# Side-chain swaps in a minibinder against a Xylariales PH domain-containing protein

The target was a PH domain-containing protein from Xylariales, possibly a single domain of it.

Target sequence: MNPKNAANPAPLLRVFTTLIRTHHITSRKKLQRVRKAAAQHAVPYVLVRSGGAPGIMYAEAADEASVADWVATVQSLRYKDFQCVQKPAVAQVDVKPIALPDPLASIDRGGGAGFEEVTSTTEFAARMQERGLTGWFKQGMGYG

Starting sequence of the 64-residue minibinder: MMSAKQEYYFREAMAYMKVYLELVGEDGEEVIREVRRELRRMSIKDLQYLIVRLIRIILAALQQ

Computed backbone of the complex, before any changes:
Amino acid sequence: MNPKNAANPAPLLRVFTTLIRTHHITSRKKLQRVRKAAAQHAVPYVLVRSGGAPGIMYAEAADEASVADWVATVQSLRYKDFQCVQKPAVAQVDVKPIALPDPLASIDRGGGAGFEEVTSTTEFAARMQERGLTGWFKQGMGYG
Amino acid sequence: MMSAKQEYYFREAMAYMKVYLELVGEDGEEVIREVRRELRRMSIKDLQYLIVRLIRIILAALQQ
């Protein structure tokens, strides 16, 4: 950390993440509740693989309790074969992100900036790679 | 309008933003003032998203 900011404590550099596997994610009503739970528990980003087997959800936040509380709420929605395959924990980054983007340029991606839905595991894996979580994701899903 | 909750996330986001600006060499007072103005207009949801994004960006920079 740069001592130039010594008057303010250096902020914590930790992101907490979780991964959930289900049989399917197809209910629009349940997905709205998943999205609402993210707002309730200060989880600023959720990624969902919908439409096929397996259903997959990823969430990230700056606080462990936020992610844990979100997981508990999602579990209460009773998705078939619900498993939290990566419990809420500090993210273990295994691949460096490629470039330092302008953080403000991505904020105007629309009202769904904190919630993304993809329909293939390939697209889901690509989002995990962007975050440097490919190994963590493969371990959770059992891909080896 | 800034609630206590919005104020909290605004302060957090500014702290991370200042670290980012220093890393990219753009931490001049004029830039910081403009960034502060922009962040004051952001919703709690957008501030929360920005914070997580900044953490990921800063971590990547420190690992290079």

Every structure and every verdict on binding below came from computation, not from experiment.

(1) The first candidate changed D to W at position 46, in the binder's third helix. The starting design served as the template, meaning the best design so far, but it had no reliable placement on the target, so the partners of D46 were unknown. The candidate was a poorer predicted binder. Trading a small acid for a large aromatic ring left the placement unresolved.

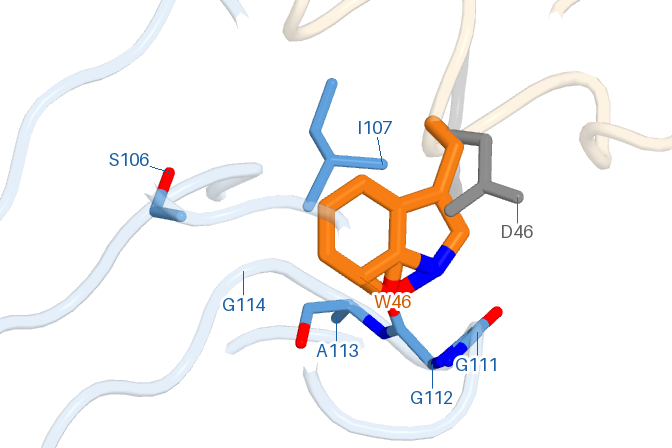
D to W at binder position 46, with the old side chain gray, the new one orange, and target S106, I107 and G111 to G114 blue. Throughout, dashed lines are the polar contacts of just the one model drawn; only those that persist from model to model count as bonds in the text.

(2) Two swaps were made in the third helix, Y to V at position 49 and I to K at position 58, where neither original residue had known partners. By the model, binding became less likely. Placement stayed uncertain, so no contact showed whether the lost ring or the added charge mattered.

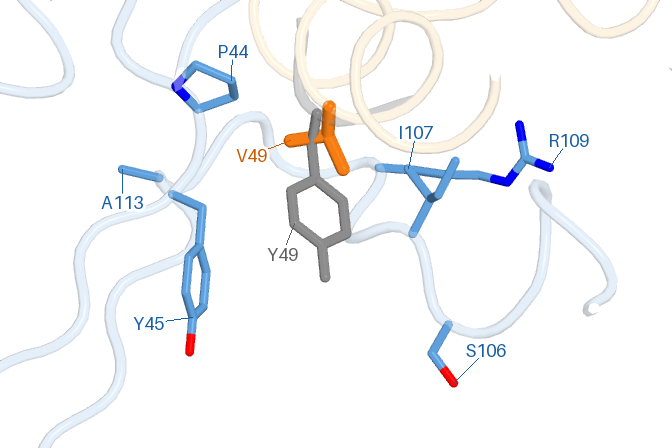
Y to V at binder position 49, with target P44, Y45, S106, I107, R109 and A113.

(3) This candidate combined E to W at position 38, in the second helix, with L to M at position 50, in the third. It was less likely to bind than the template, by the model. Neither design docked convincingly, and the cause remained open.

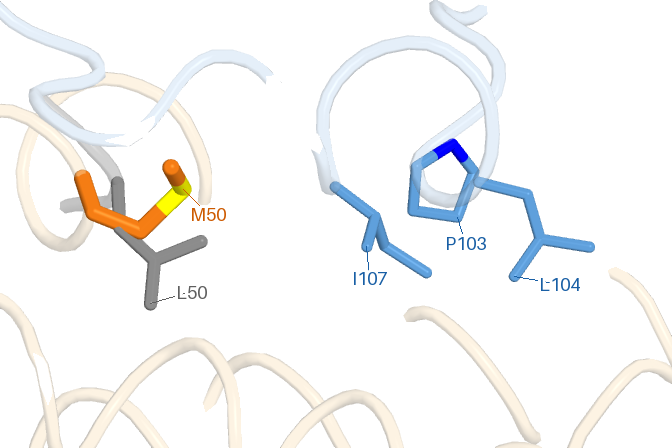
L to M at binder position 50, with target P103, L104 and I107.

(4) Two tyrosines were replaced, by Y to N at position 16 in the first helix and Y to R at position 49. The result was a poorer predicted binder. Both swaps exchanged an aromatic ring for a more polar group, but there was no dependable interface in which to judge them.

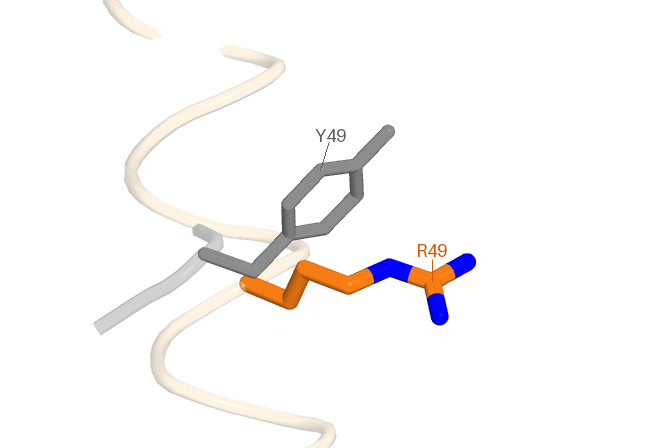
Y to R at binder position 49, with the old binder overlaid on the new pose and no target residue near enough to draw.

(5) Next came M to I at position 42, in the loop before the third helix, together with Y to L at position 49. The model rated this candidate less likely to bind. The branched hydrophobic side chains brought no settled binding mode that could explain the decline.

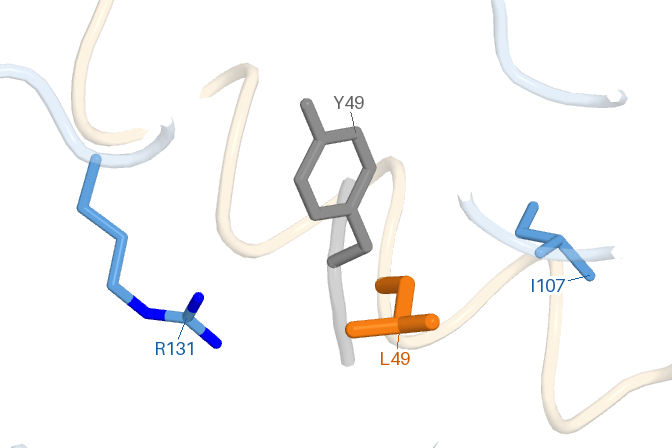
Y to L at binder position 49, with target I107 and R131 and the old binder overlaid on the new pose.

(6) K to E at position 5 reversed a charge in the first helix, while E to D at position 29 shortened an acid in the second. The pair made a poorer predicted binder. The binder became more negative, but no trustworthy contacts linked that to the outcome.

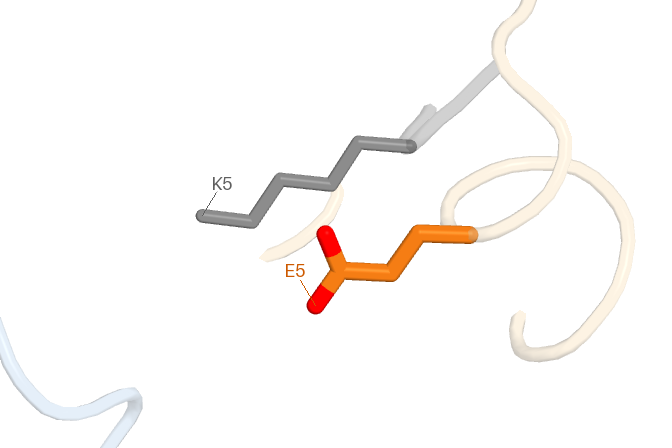
K to E at binder position 5, with no target residue within drawing distance.

(7) The third helix received L to T at position 50 and I to M at position 55. Binding was less likely by the model, and the placement remained doubtful. Threonine is more polar than leucine and less suited to helices, so it may have weakened the binder's own fold.

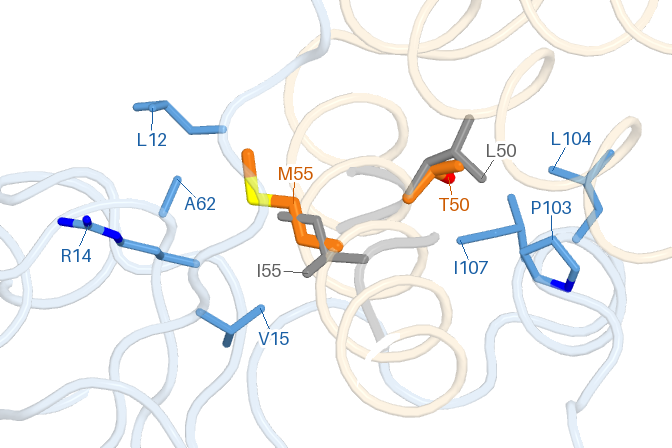
I to M at binder position 55 and L to T at position 50, with target L12, R14, V15, A62, P103, L104 and I107.

(8) D to G at position 46 and L to A at position 54 both trimmed side chains from the third helix. This candidate was a poorer predicted binder, with no clear seat on the target. Glycine's flexibility or the loss of hydrophobic bulk could have been responsible.

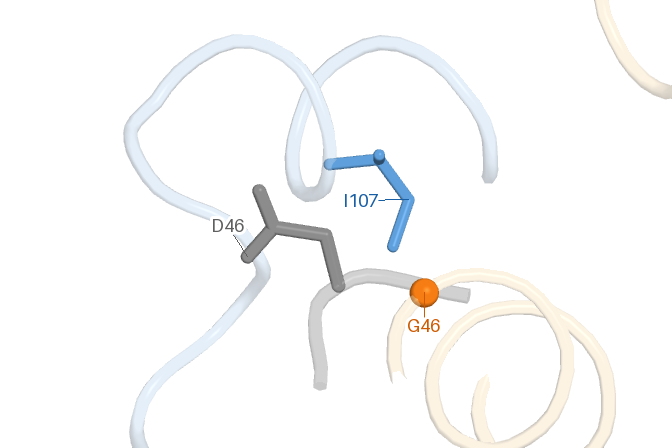
D to G at binder position 46, with target I107.

(9) E to L at position 22, in the first helix, was paired with L to P at position 50. The model judged binding less likely and gave no credible interface. Proline lacks the backbone hydrogen that holds helical turns together, so it may have disturbed the third helix.

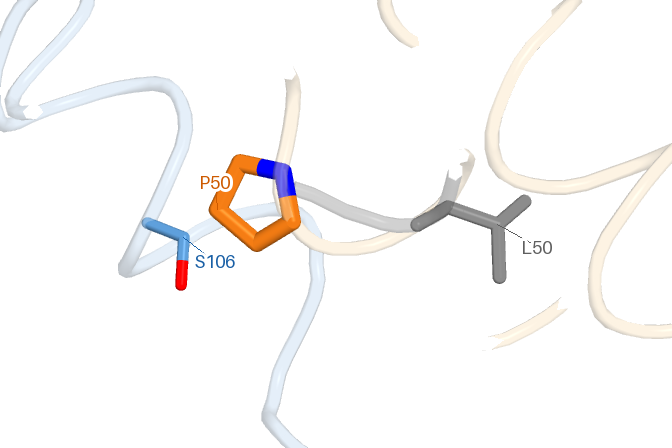
L to P at binder position 50, with target S106 and the old binder overlaid on the new pose.

(10) A single swap, Y to V at position 20, removed a first-helix ring whose partners were unknown. The candidate was about as likely to bind as the template, by the model, and the starting design was retained. Binder V20 made no lasting contact with the target.

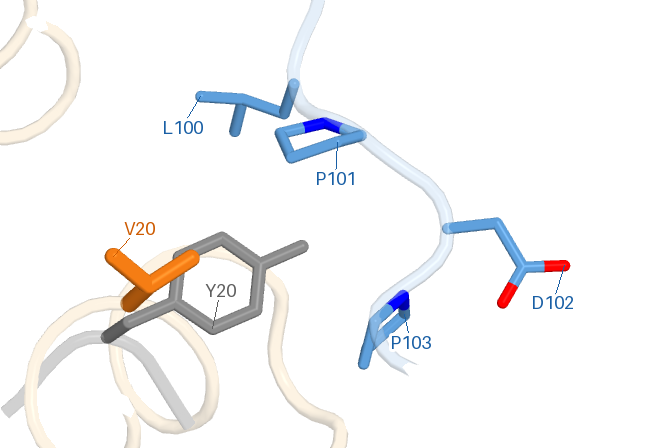
Y to V at binder position 20, with target L100, P101, D102 and P103.

(11) D to Q at position 46 and A to I at position 60 altered opposite ends of the third helix, where the template offered no interpretable contacts. This was a better predicted binder, and it became the template. Binder Q46 rested against target I107, and binder I60 just grazed target L100. A neutral amide and a larger hydrophobic group plausibly suited these nonpolar partners, although neither swap was tested alone. Removing the charge at position 46 was no guarantee, since candidates 1 and 8 had also done so.

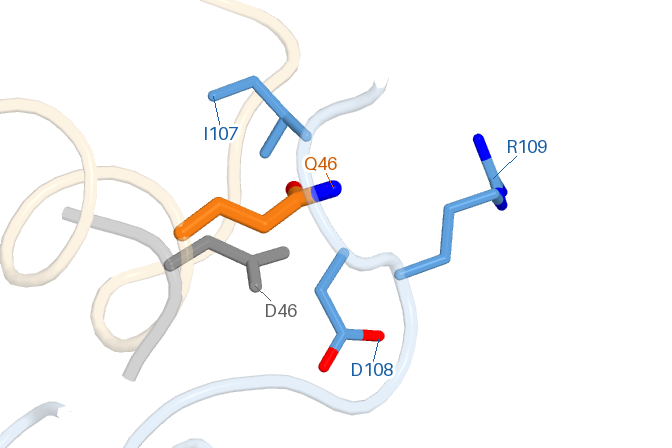
D to Q at binder position 46, with target I107, D108 and R109.

(12) The third helix then took R to V at position 53 and I to A at position 57. Binder R53 had lain against target P103 and hydrogen-bonded to the backbone of target P103 and A105, while binder I57 had touched target L100, P101 and P103. By the model, the candidate was far more likely to bind, and both swaps were carried forward. Binder V53 met target P103, and binder A57 met target P101 and P103. Binder L39 gained contact with target I107 as binder Q46 lost it, and binder M17 and L50 left target P103. Smaller nonpolar side chains may have let the helix fit the prolines more snugly, outweighing the lost hydrogen bonds, though the credit could not be divided.

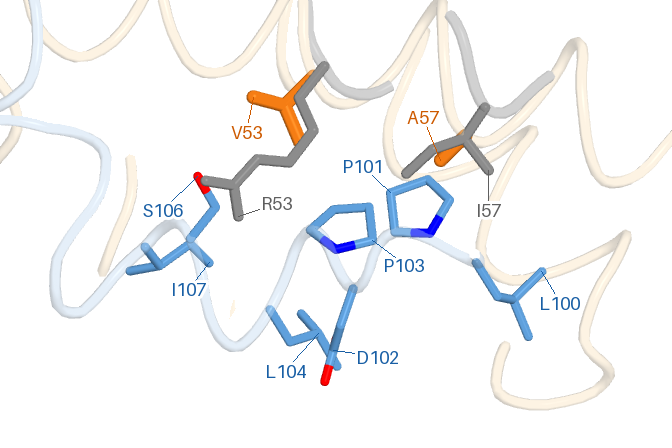
R to V at binder position 53 and I to A at position 57, with target L100 to L104, S106 and I107.

(13) Y to Q at position 20 was combined with L to E at position 59. In the template, binder Y20 leaned on target P103 and binder L59 on target L13. The candidate was a far poorer predicted binder and could no longer be placed reliably. Polar or charged groups probably matched these hydrophobic partners badly, and either swap could have dominated.

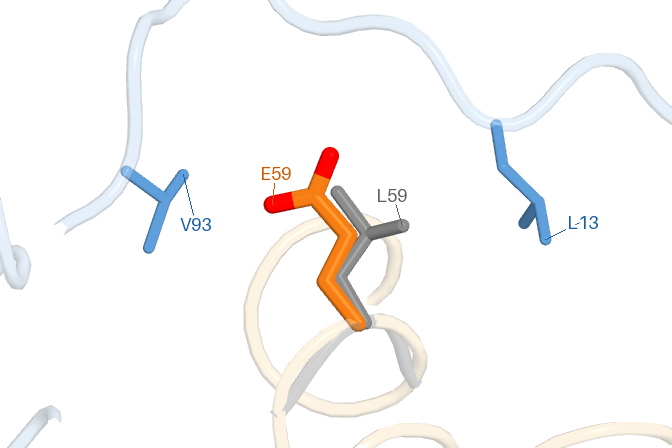
L to E at binder position 59, with target L13 and V93 and the candidate overlaid on the template's pose.

(14) Y to M at position 20 replaced only the ring that lay against target P103. Binding became less likely, by the model. Binder M20 reached target L100 as well as P103, binder M17 shifted from target L104 to P103, and binder L50 picked up target S106. However, binder Q48 lost target A42, and binder V53 lost target P103. Flexible methionine may have supported this arrangement less well than a flat ring against proline. Valine's neutral result in candidate 10 had come before any defined interface existed.

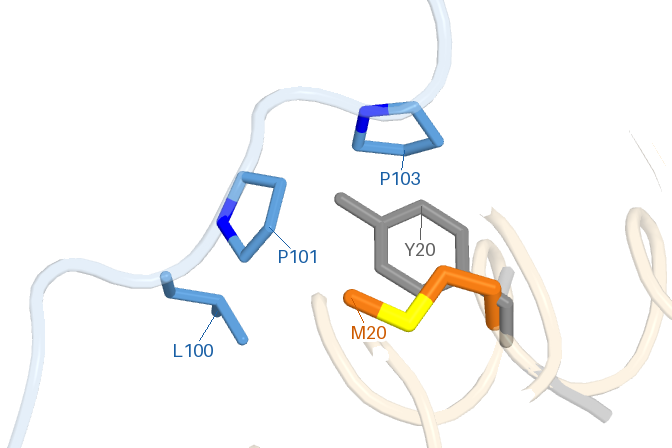
Y to M at binder position 20, with target L100, P101 and P103.

(15) This candidate carried E to D at position 22 and Y to R at position 49. Binder E22 had no persistent partner on the target, whereas binder Y49 sat against target P44 and Y45. A better predicted binder resulted, and it became the template. Binder R49 kept target P44, touched target G111 and hydrogen-bonded to the backbone of target G110 and G112, while binder D22 stayed unengaged. Binder M42 also reached target G110, and binder R56 gained a hydrogen bond to target Y58. Arginine plausibly suited the accessible carbonyls of this glycine-rich loop, but its effect was not isolated. The same swap had appeared in candidate 4, on a different template and alongside the loss of binder Y16.

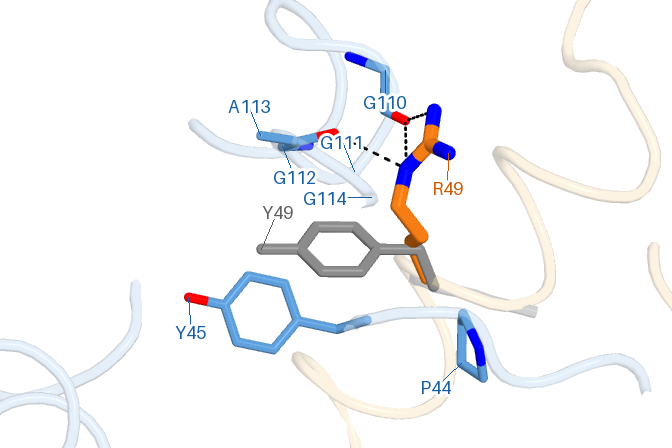
Y to R at binder position 49, with target P44, Y45 and G110 to G114.

(16) E to R at position 12 reversed the charge of a first-helix residue that had made no stable target contact. The model found this candidate more likely to bind, and the swap was kept. Binder R12 formed a salt bridge with target D63 and a hydrogen bond to the backbone of target A62. As the only change, it accounted for the gain, probably by offering a long, positive side chain to an acidic loop.

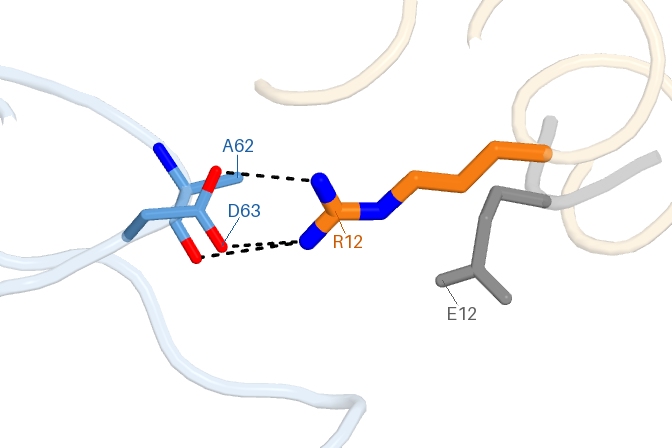
E to R at binder position 12, with target A62 and D63.

(17) Y to W at position 20 accompanied R to N at position 49. Binder Y20 had touched target P103, while binder R49 had lain along target P44, G111 and G114 and hydrogen-bonded to the backbone of target G110 and G112. The candidate was far less likely to bind, by the model. Binder W20 still met target P103, but binder N49 only brushed target P44. Binder L21 also lost target L104, and binder M42 lost target G110. Asparagine was probably too short to reach the glycine-rich loop, although the bulkier tryptophan may have contributed.

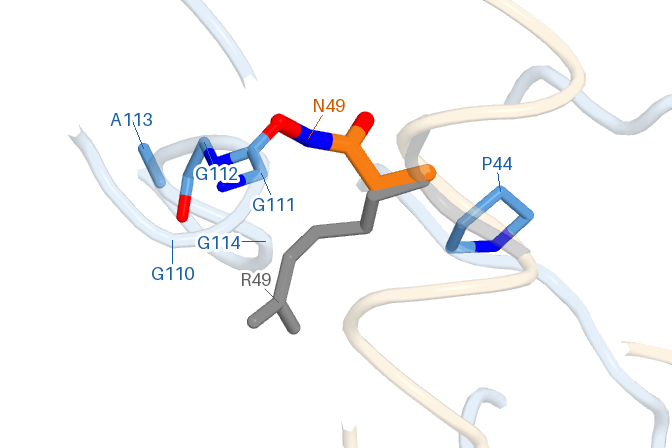
R to N at binder position 49, with target P44 and G110 to G114.

Candidate 16 was the best design overall, a far better predicted binder than the start, with a confidently modelled interface. It carried R12, D22, Q46, R49, V53, A57 and I60 in place of the original residues.

Final sequence: MMSAKQEYYFRRAMAYMKVYLDLVGEDGEEVIREVRRELRRMSIKQLQRLIVVLIRAILIALQQ

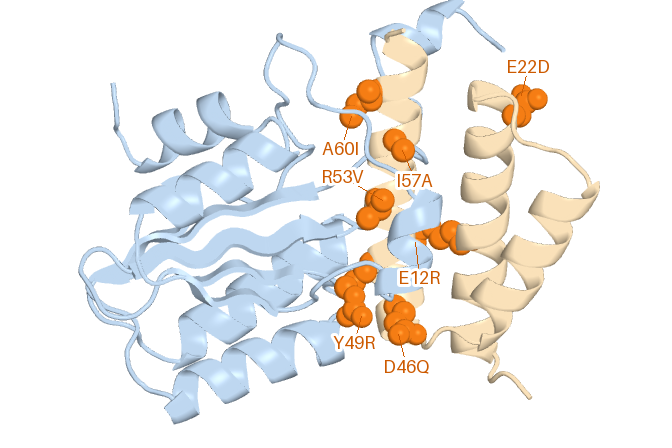
The final complex, with the target pale blue, the binder pale orange and the side chains that differ from the start as orange spheres.

The predictions favored a largely hydrophobic face built from the binder's third helix and supported by its first. Small nonpolar V53 and A57, together with binder Y20, L54 and I60, covered the target stretch containing L100, P101 and P103. Binder M17, L21, L39 and L50 covered the adjoining patch of target L104 and I107. Binder Y16, I55, I58 and L59 gathered around target L13, with binder V52 against target V15. Several of these roles rested on modelled contacts alone.

Around that face, the predictions favored long, positive hydrogen-bond donors: binder R12 at target A62 and D63, binder R49 at the target's glycine-rich loop, and the unchanged binder R56 at target Y58 and E60, despite the like charge of nearby target R131. Once the interface had formed, they disfavored methionine in place of binder Y20. On the evidence of paired swaps only, they also argued against glutamine or tryptophan at binder position 20, a short side chain at 49, bulky residues at 53 and 57, and an acid at 59.